Q: How does a small protein grip a surface that mixes exposed backbone, nonpolar patches and charged side chains? The target is a Nocardia protein containing a resolvase/invertase-type recombinase catalytic domain.

Target: MASGELPKGPPRALGYIDRTLPGWPANEQRVIAHAVKLGYSLVRIVFRTAGDIDDPIMRLLDRIGGYNVAAVVVPSVEHLGERLRIVCAACDVEAVEPEVTYARARPTIPSGPDSASRDSQPEVGD

Starting 65-residue minibinder: SAEALRRALRIFLRLSGIDPEGDAGRYVLSASEEPPPRPRRRFRRADRFRIRLEGWEFTIYVPLP

Co-folded model of the target and the binder:
């Protein structure tokens, strides 16, 4: 079987766990079990640790692209905190507890109802 | 339009501390990549909610009890 790792398997997912949050020792297993329950192939879990010198969300985003994952699975959305939006821009977010899915999203475009046919001419006073 | 969306995403990336020119930023900015499919029946038994948060509109699915 030549390069058969392309789109044939179940959808891929990454896990994300912030180990600086109270993890109650089951967070890793919860993420793994949830991914399986939802039908994902969990490729890897990205961790934030207190000793990190890099931005773990940047590592996560790089891997979302590299593995072409459909979702990131987290113990709760608190693990992503204010970075939830940037991760949702790349893929779905699946939280275990409380169970919720944030579907992939994008910023709303405030361009108004019809910016293409409006008078959007730049004026310099000439 | 795709250009307007890209500009909005670049602004968002900067506000989020992400360099739009870096690898992660470029991936987020990728126009209309064909996303991998979701697992089958993902939202069959779920309530759907829309919320707006700081210039975003999220669709949130919560499983029915």
């Amino acid at each position: 079987m030549a390069s058969g790792e392309l789109p044939k398997g179940p959808p891929r997912a990454l896990g994300y766990i912030d180990r600086t949050l109270p993890g109650w020792p089951a967070n890793e297993q919860r993420v793994i079990a949830h991914a399986v329950k939802l039908g994902y192939s969990l490729v890897r879990i990205v961790f934030r640790t207190a000793g990190d010198i890099d931005d773990p969300i940047m590592r996560l985003l790089d891997r979302i692209g590299g593995y072409n994952v459909a979702a990131v699975v987290v113990p709760s959305v608190e693990h992503l905190g204010e970075r939830l939006r940037i991760v949702c821009a790349a893929c779905d977010v699946e939280a275990v507890e409380p169970e919720v899915t944030y579907a992939r999203a994008r910023p709303t475009i405030p361009s108004g109802p019809d910016s293409a046919s409006r008078d959007s001419q730049p004026e310099v006073g000439d | 339009s795709a250009e307007a969306l890209r500009r909005a995403l670049r602004i968002f990336l900067r506000l989020s501390g992400i360099d739009p020119e870096g690898d992660a930023g470029r991936y987020v900015l990728s126009a209309s990549e064909e996303p991998p499919p979701r697992p089958r029946r993902r939202f069959r038994r779920a309530d759907r909610f829309r919320i707006r948060l700081e210039g975003w509109e999220f669709t949130i699915y919560v499983p029915l009890p």

A: It has to replace the water there with suitable partners. All structures and binding effects here are a model's estimates, not measurements. Each design is compared with the template, the best one so far.

Q: Is the binder's tryptophan 56 to glutamine variant worth synthesizing for tighter binding?

A: No, it is predicted to bind worse. Trp56, in the binder's third strand, lies against target Arg85, Ala89, Ala105, Arg106 and Pro107. Glutamine keeps only Arg85, adding a hydrogen bond there. The binder shifts, losing its Glu54 salt bridge and Gly55 hydrogen bonds. One polar contact seems poor compensation for that broad packing.

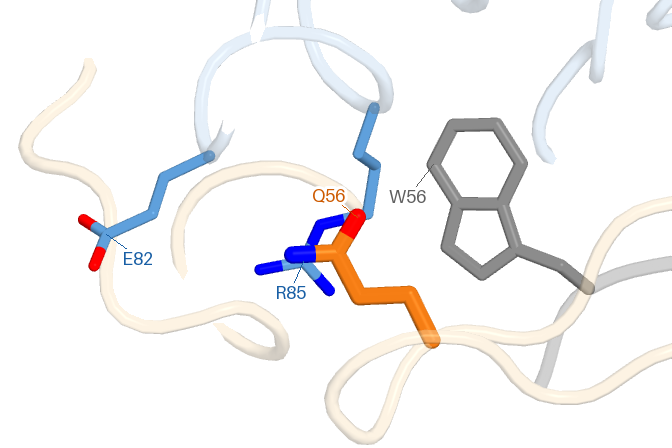
Tryptophan 56 to glutamine near target Glu82 and Arg85, with the old side chain gray, the new orange and target residues blue. These views use one predicted model apiece and draw its polar contacts as dashes; the text follows the consensus of the predictions, so the two can differ.

Q: Should I prioritize phenylalanine 12 to aspartate with proline 39 to leucine?

A: No, predicted binding falls sharply. Phe12, in the binder's first helix, rests on target Arg85 and Ile86, and loop residue Pro39 on target Pro11, Gly39 and Tyr40. The variant has no reliable placement. Burying a charge could be costly, but either substitution may be responsible.

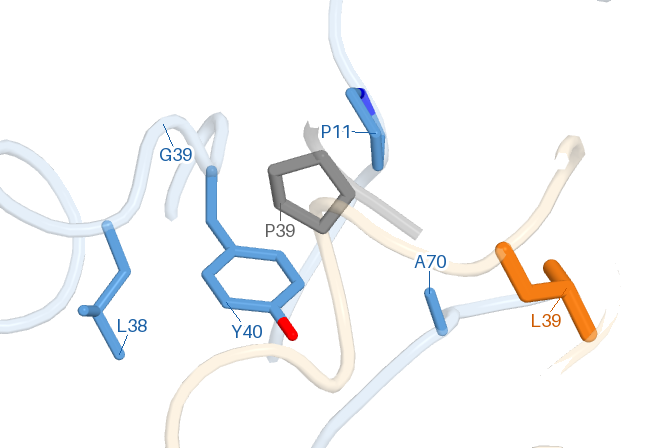
Proline 39 to leucine near target Pro11, Gly39 and Tyr40.

Q: Does glutamate 54 to methionine with phenylalanine 58 to valine raise, lower or preserve binding?

A: It lowers predicted binding greatly. The binder's loop residue Glu54 forms a salt bridge with target Arg85, while strand residue Phe58 contacts target Arg85, Cys88, Tyr102 and Ala105. Both charge and ring disappear, and no convincing complex emerges to separate their effects.

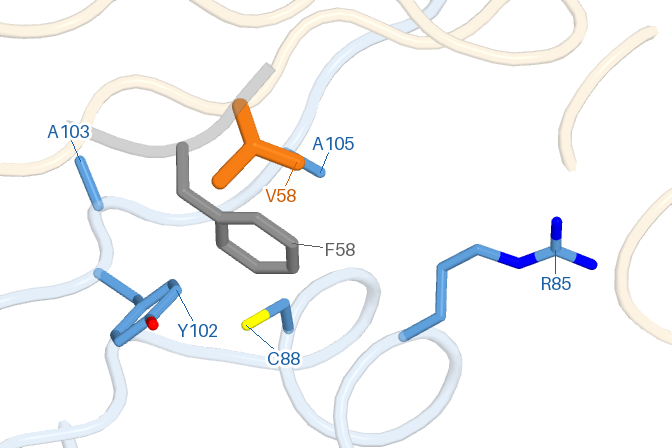
Phenylalanine 58 to valine near target Arg85, Cys88, Tyr102 and Ala105.

Q: What does proline 37 to lysine with arginine 42 to methionine do?

A: It weakens modelled binding severely. In the binder's long loop, Pro37 only grazes the target, whereas Arg42 touches target Leu38, pairs with Glu94 and hydrogen-bonds to Thr101. Methionine cannot replace those polar interactions, a possible cause, though the lysine may contribute and the variant's position is uncertain.

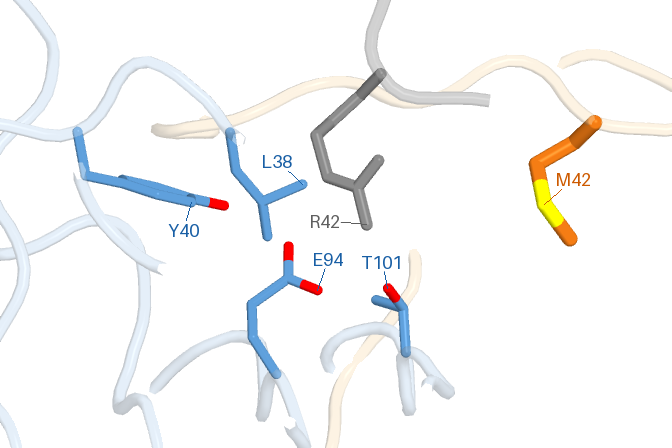
Arginine 42 to methionine near target Leu38, Glu94 and Thr101.

Q: In your opinion, does tyrosine 61 to asparagine push affinity up or down?

A: Down, by prediction. Binder Tyr61 pairs its backbone with target Thr101 and lays its side chain on Ala103. The variant finds no dependable position. Asparagine is smaller and less suited to strands, which may undermine both roles.

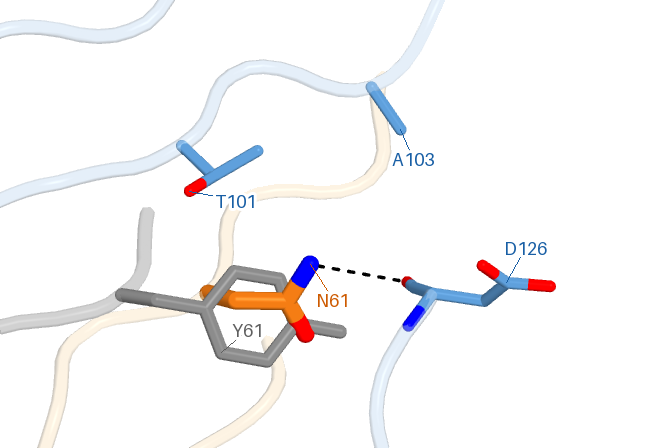
Tyrosine 61 to asparagine near target Thr101 and Ala103.

Q: Evaluate proline 35 to glutamate: better, worse or equivalent?

A: A worse binder, as modelled. Pro35, in the binder's loop, just brushes target Arg104. Glutamate gains a salt bridge to target Arg106, and the shifted binder forms others with target Arg118 and Asp119. These gains leave the decline unexplained.

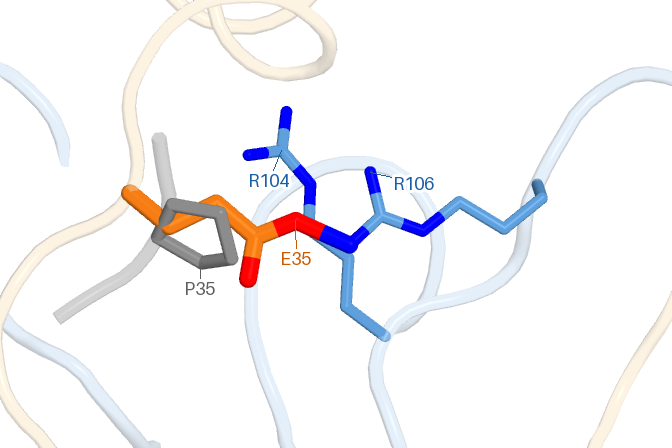
Proline 35 to glutamate near target Arg104 and Arg106.

Q: Is tryptophan 56 to methionine worth making?

A: Probably not; predicted binding is about unchanged. The binder shifts, and methionine gives up target Arg85 and Ala89 but retains Ala105, Arg106 and Pro107, which glutamine loses. Nonpolar packing on that stretch apparently matters more than having a ring.

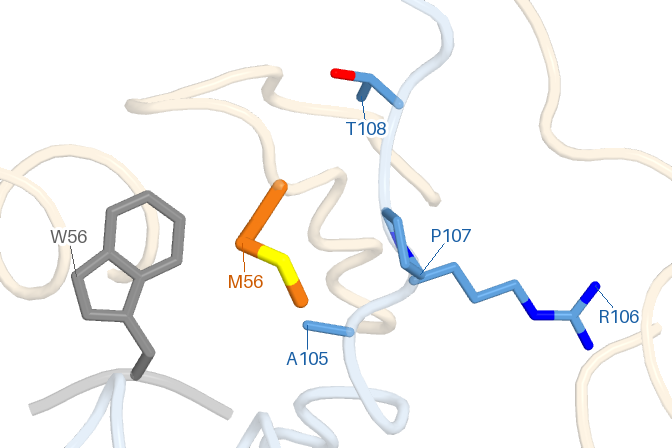
Tryptophan 56 to methionine near target Ala105, Arg106 and Pro107.

Q: Does tyrosine 27 to valine with phenylalanine 58 to isoleucine deserve priority?

A: No, expected binding falls. With the binder repositioned, its loop residue Val27 keeps target Ile64 and Gly65 and adds Leu61. Its Ile58, however, retains only Ala105 of the ring's partners, and its Asp23 approaches the like-charged target Asp62. Lost packing and repulsion are both plausible causes.

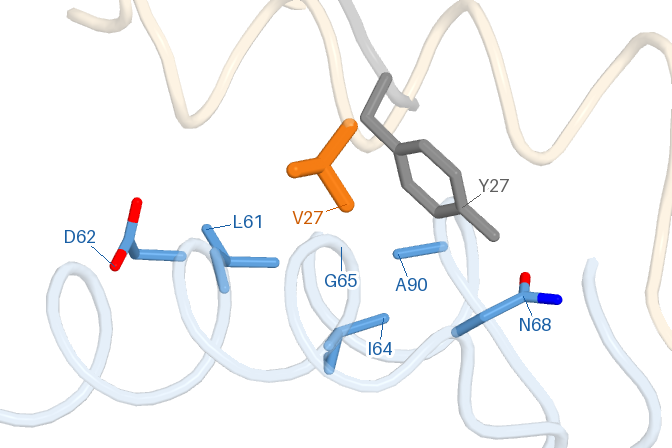
Tyrosine 27 to valine near target Leu61, Ile64 and Gly65.

Q: Does phenylalanine 58 to tyrosine with threonine 59 to tyrosine raise, lower or preserve binding?

A: It raises predicted binding greatly, and this design becomes the template. Binder Tyr58 keeps target Arg85, Cys88 and Ala105 but loses Tyr102. Binder Tyr59 preserves the backbone bond to target Ala103 and adds packing on Ala103 and Arg106. The binder shifts, and its Trp56 gains a hydrogen bond to target Thr108. Broader coverage beside the paired backbones may explain the gain, though neither substitution is tested alone.

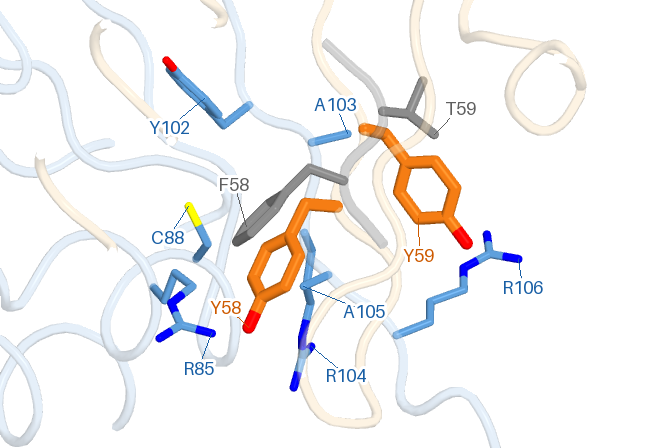
Phenylalanine 58 and threonine 59 to tyrosines near target Arg85, Ala103, Ala105 and Arg106.

Q: What does leucine 15 to threonine with isoleucine 60 to glutamine do?

A: It weakens predicted binding drastically. The binder's helix residue Leu15 sits on target Val77 and Gly81, while threonine makes no lasting contact. Its strand residue Ile60 rests on target Tyr102; glutamine adds a hydrogen bond there and touches Val100, but the binder docks differently. Making both positions polar probably sacrifices hydrophobic burial.

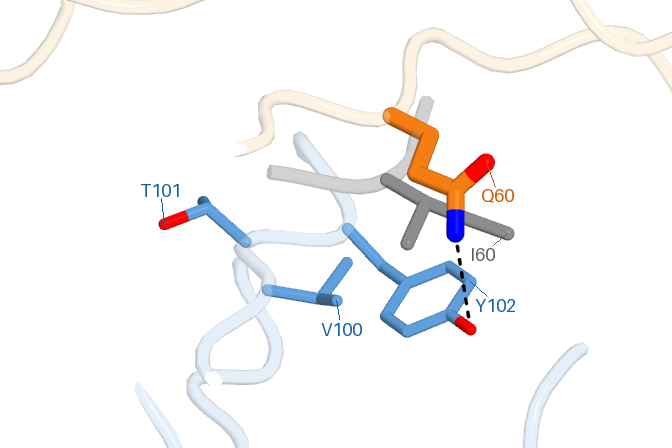
Isoleucine 60 to glutamine near target Val100 and Tyr102.

Q: Which way does tyrosine 61 to alanine with proline 63 to glutamine push affinity?

A: Down, in the model. Binder Ala61 keeps the backbone bond to target Thr101 but loses Ala103, and binder Gln63 loses proline's contact with target Glu99. Together with the asparagine result, this suggests that bulk at 61 helps, although Gln63 may share the blame.

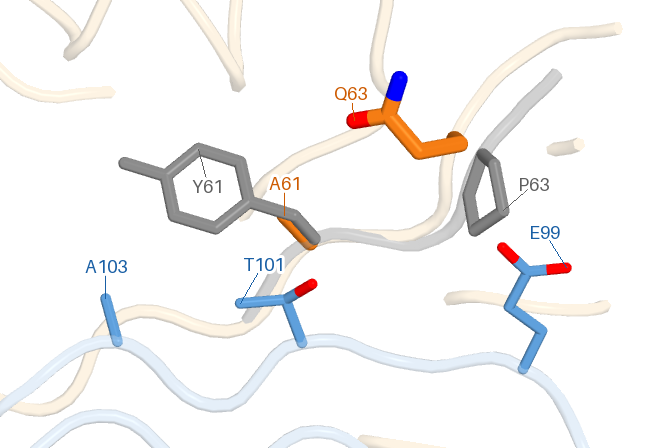
Tyrosine 61 to alanine and proline 63 to glutamine near target Glu99, Thr101 and Ala103.

Q: How do you rate glutamate 54 to glutamine?

A: A much worse binder, by prediction. The salt bridge to target Arg85 becomes a hydrogen bond, and the shifted binder adds a backbone contact with target Asp114. Since the side chains are similar in size, the negative charge seems to be what counts, consistent with the earlier methionine-containing design.

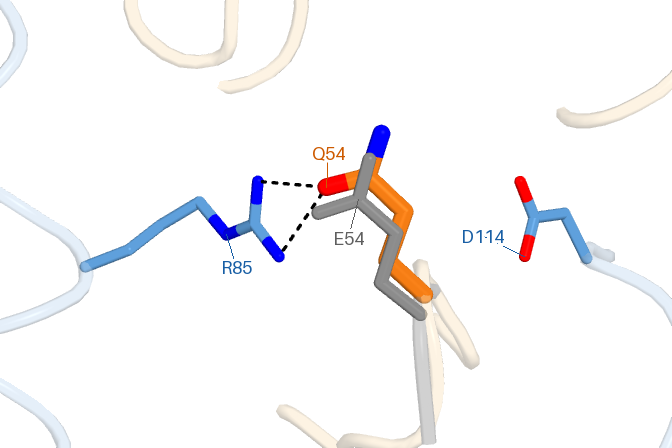
Glutamate 54 to glutamine near target Arg85 and Asp114.

Q: Is isoleucine 11 to arginine worth synthesizing?

A: No, it is expected to bind far worse. Ile11, in the binder's helix, lightly touches target Val77, Glu78 and Pro98; arginine finds no stable partner. The binder moves, its Phe12 leaving target Leu84 and Tyr102 and its Leu15 leaving Val77. Isoleucine may help seat the helix for its neighbors.

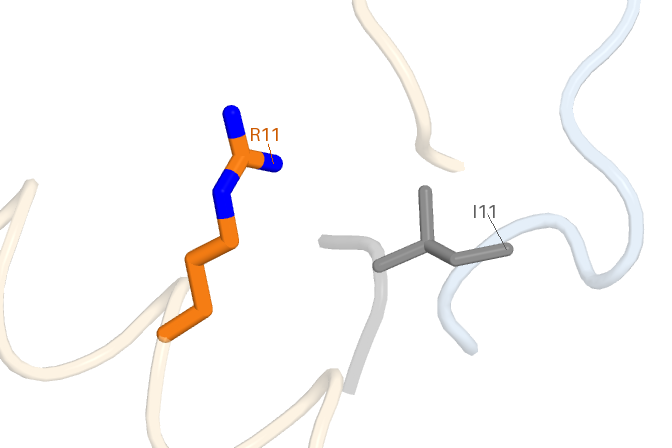
Isoleucine 11 to arginine, with no target residue close enough to draw.

Q: Should I prioritize tyrosine 58 to isoleucine with tyrosine 59 to threonine?

A: No, computed binding drops steeply. Binder Ile58 keeps target Ala105 and gains Tyr102, but loses Arg85 and Cys88. Binder Thr59 keeps the backbone bond without the packing on target Ala103 and Arg106. The shifted binder also loses its Ser16 hydrogen bond to target Arg85. Backbone pairing seems to need the rings' support.

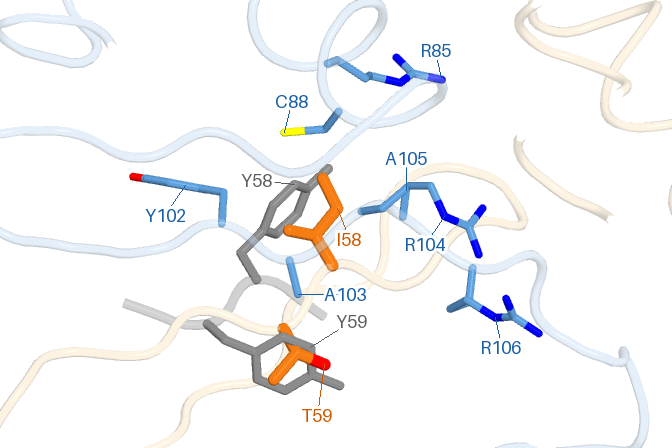
Tyrosine 58 to isoleucine and tyrosine 59 to threonine near target Arg85, Cys88, Ala103 and Arg106.

Q: Does proline 39 to glycine raise, lower or preserve binding?

A: It raises predicted binding, giving a new template. In the current arrangement, neither residue holds a contact with the target. Elsewhere, binder Arg14 gains a salt bridge to target Glu78 and binder Arg52 meets target Thr108, while binder Arg42, Phe43 and Val62 lose contacts. A more flexible loop may let the binder settle, but the contacts give no clear explanation.

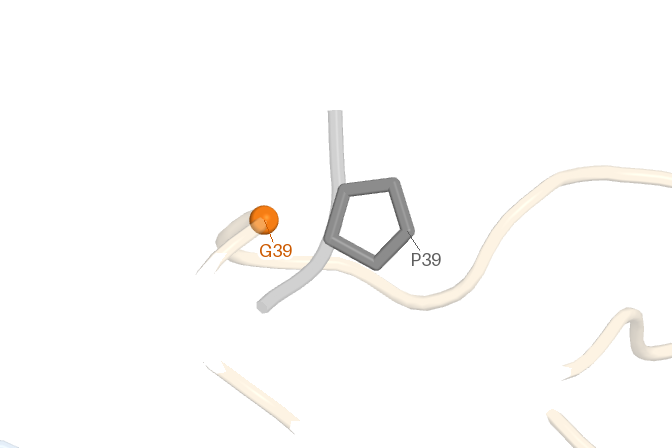
Proline 39 to glycine, with no target residue close enough to draw.

Q: What does arginine 40 to serine do?

A: It weakens modelled binding, so the template stays. Arg40, in the binder's loop, only skims target Leu38, and serine has no persistent contact. So small a loss hardly explains the result.

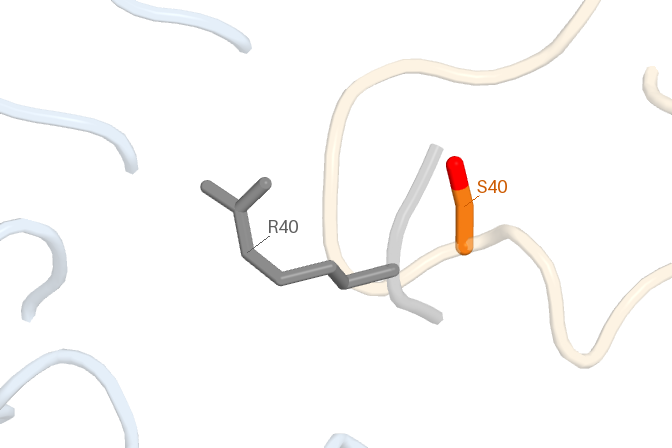
Arginine 40 to serine, with no target residue close enough to draw.

Q: Which design is best overall?

A: The one carrying Tyr58, Tyr59 and Gly39. It is predicted to bind far better than the starting design, with a confidently modelled interface.

Its sequence: SAEALRRALRIFLRLSGIDPEGDAGRYVLSASEEPPPRGRRRFRRADRFRIRLEGWEYYIYVPLP

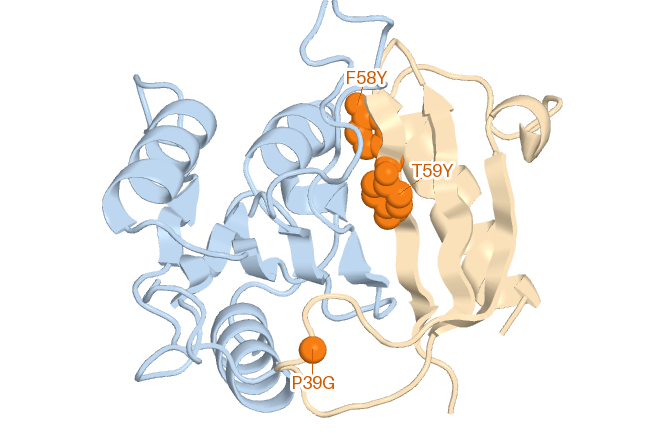
The final complex, with the target pale blue, the binder pale orange and substituted side chains as orange spheres.

Q: What does this target want from a binder?

A: The predictions favor a strand whose backbone, at binder positions 55, 57, 59 and 61, pairs with the target between Thr101 and Thr108. That strand does best with a sizable nonpolar side chain at 56, tyrosines together at 58 and 59, and probably nonpolar Ile60 and bulky Tyr61. Position 54 needs a negative charge facing target Arg85.

On the binder's helix, they favor hydrophobic residues at 11, 12 and 15, near target Val77, Leu84 and Tyr102, though only 11 is tested alone. In its loop, they favor glycine over proline at 39 and arginine over serine at 40.

They argue against neutralizing Glu54, shrinking the strand's aromatic residues, or trading nonpolar packing for polar groups, even when a new hydrogen bond appears.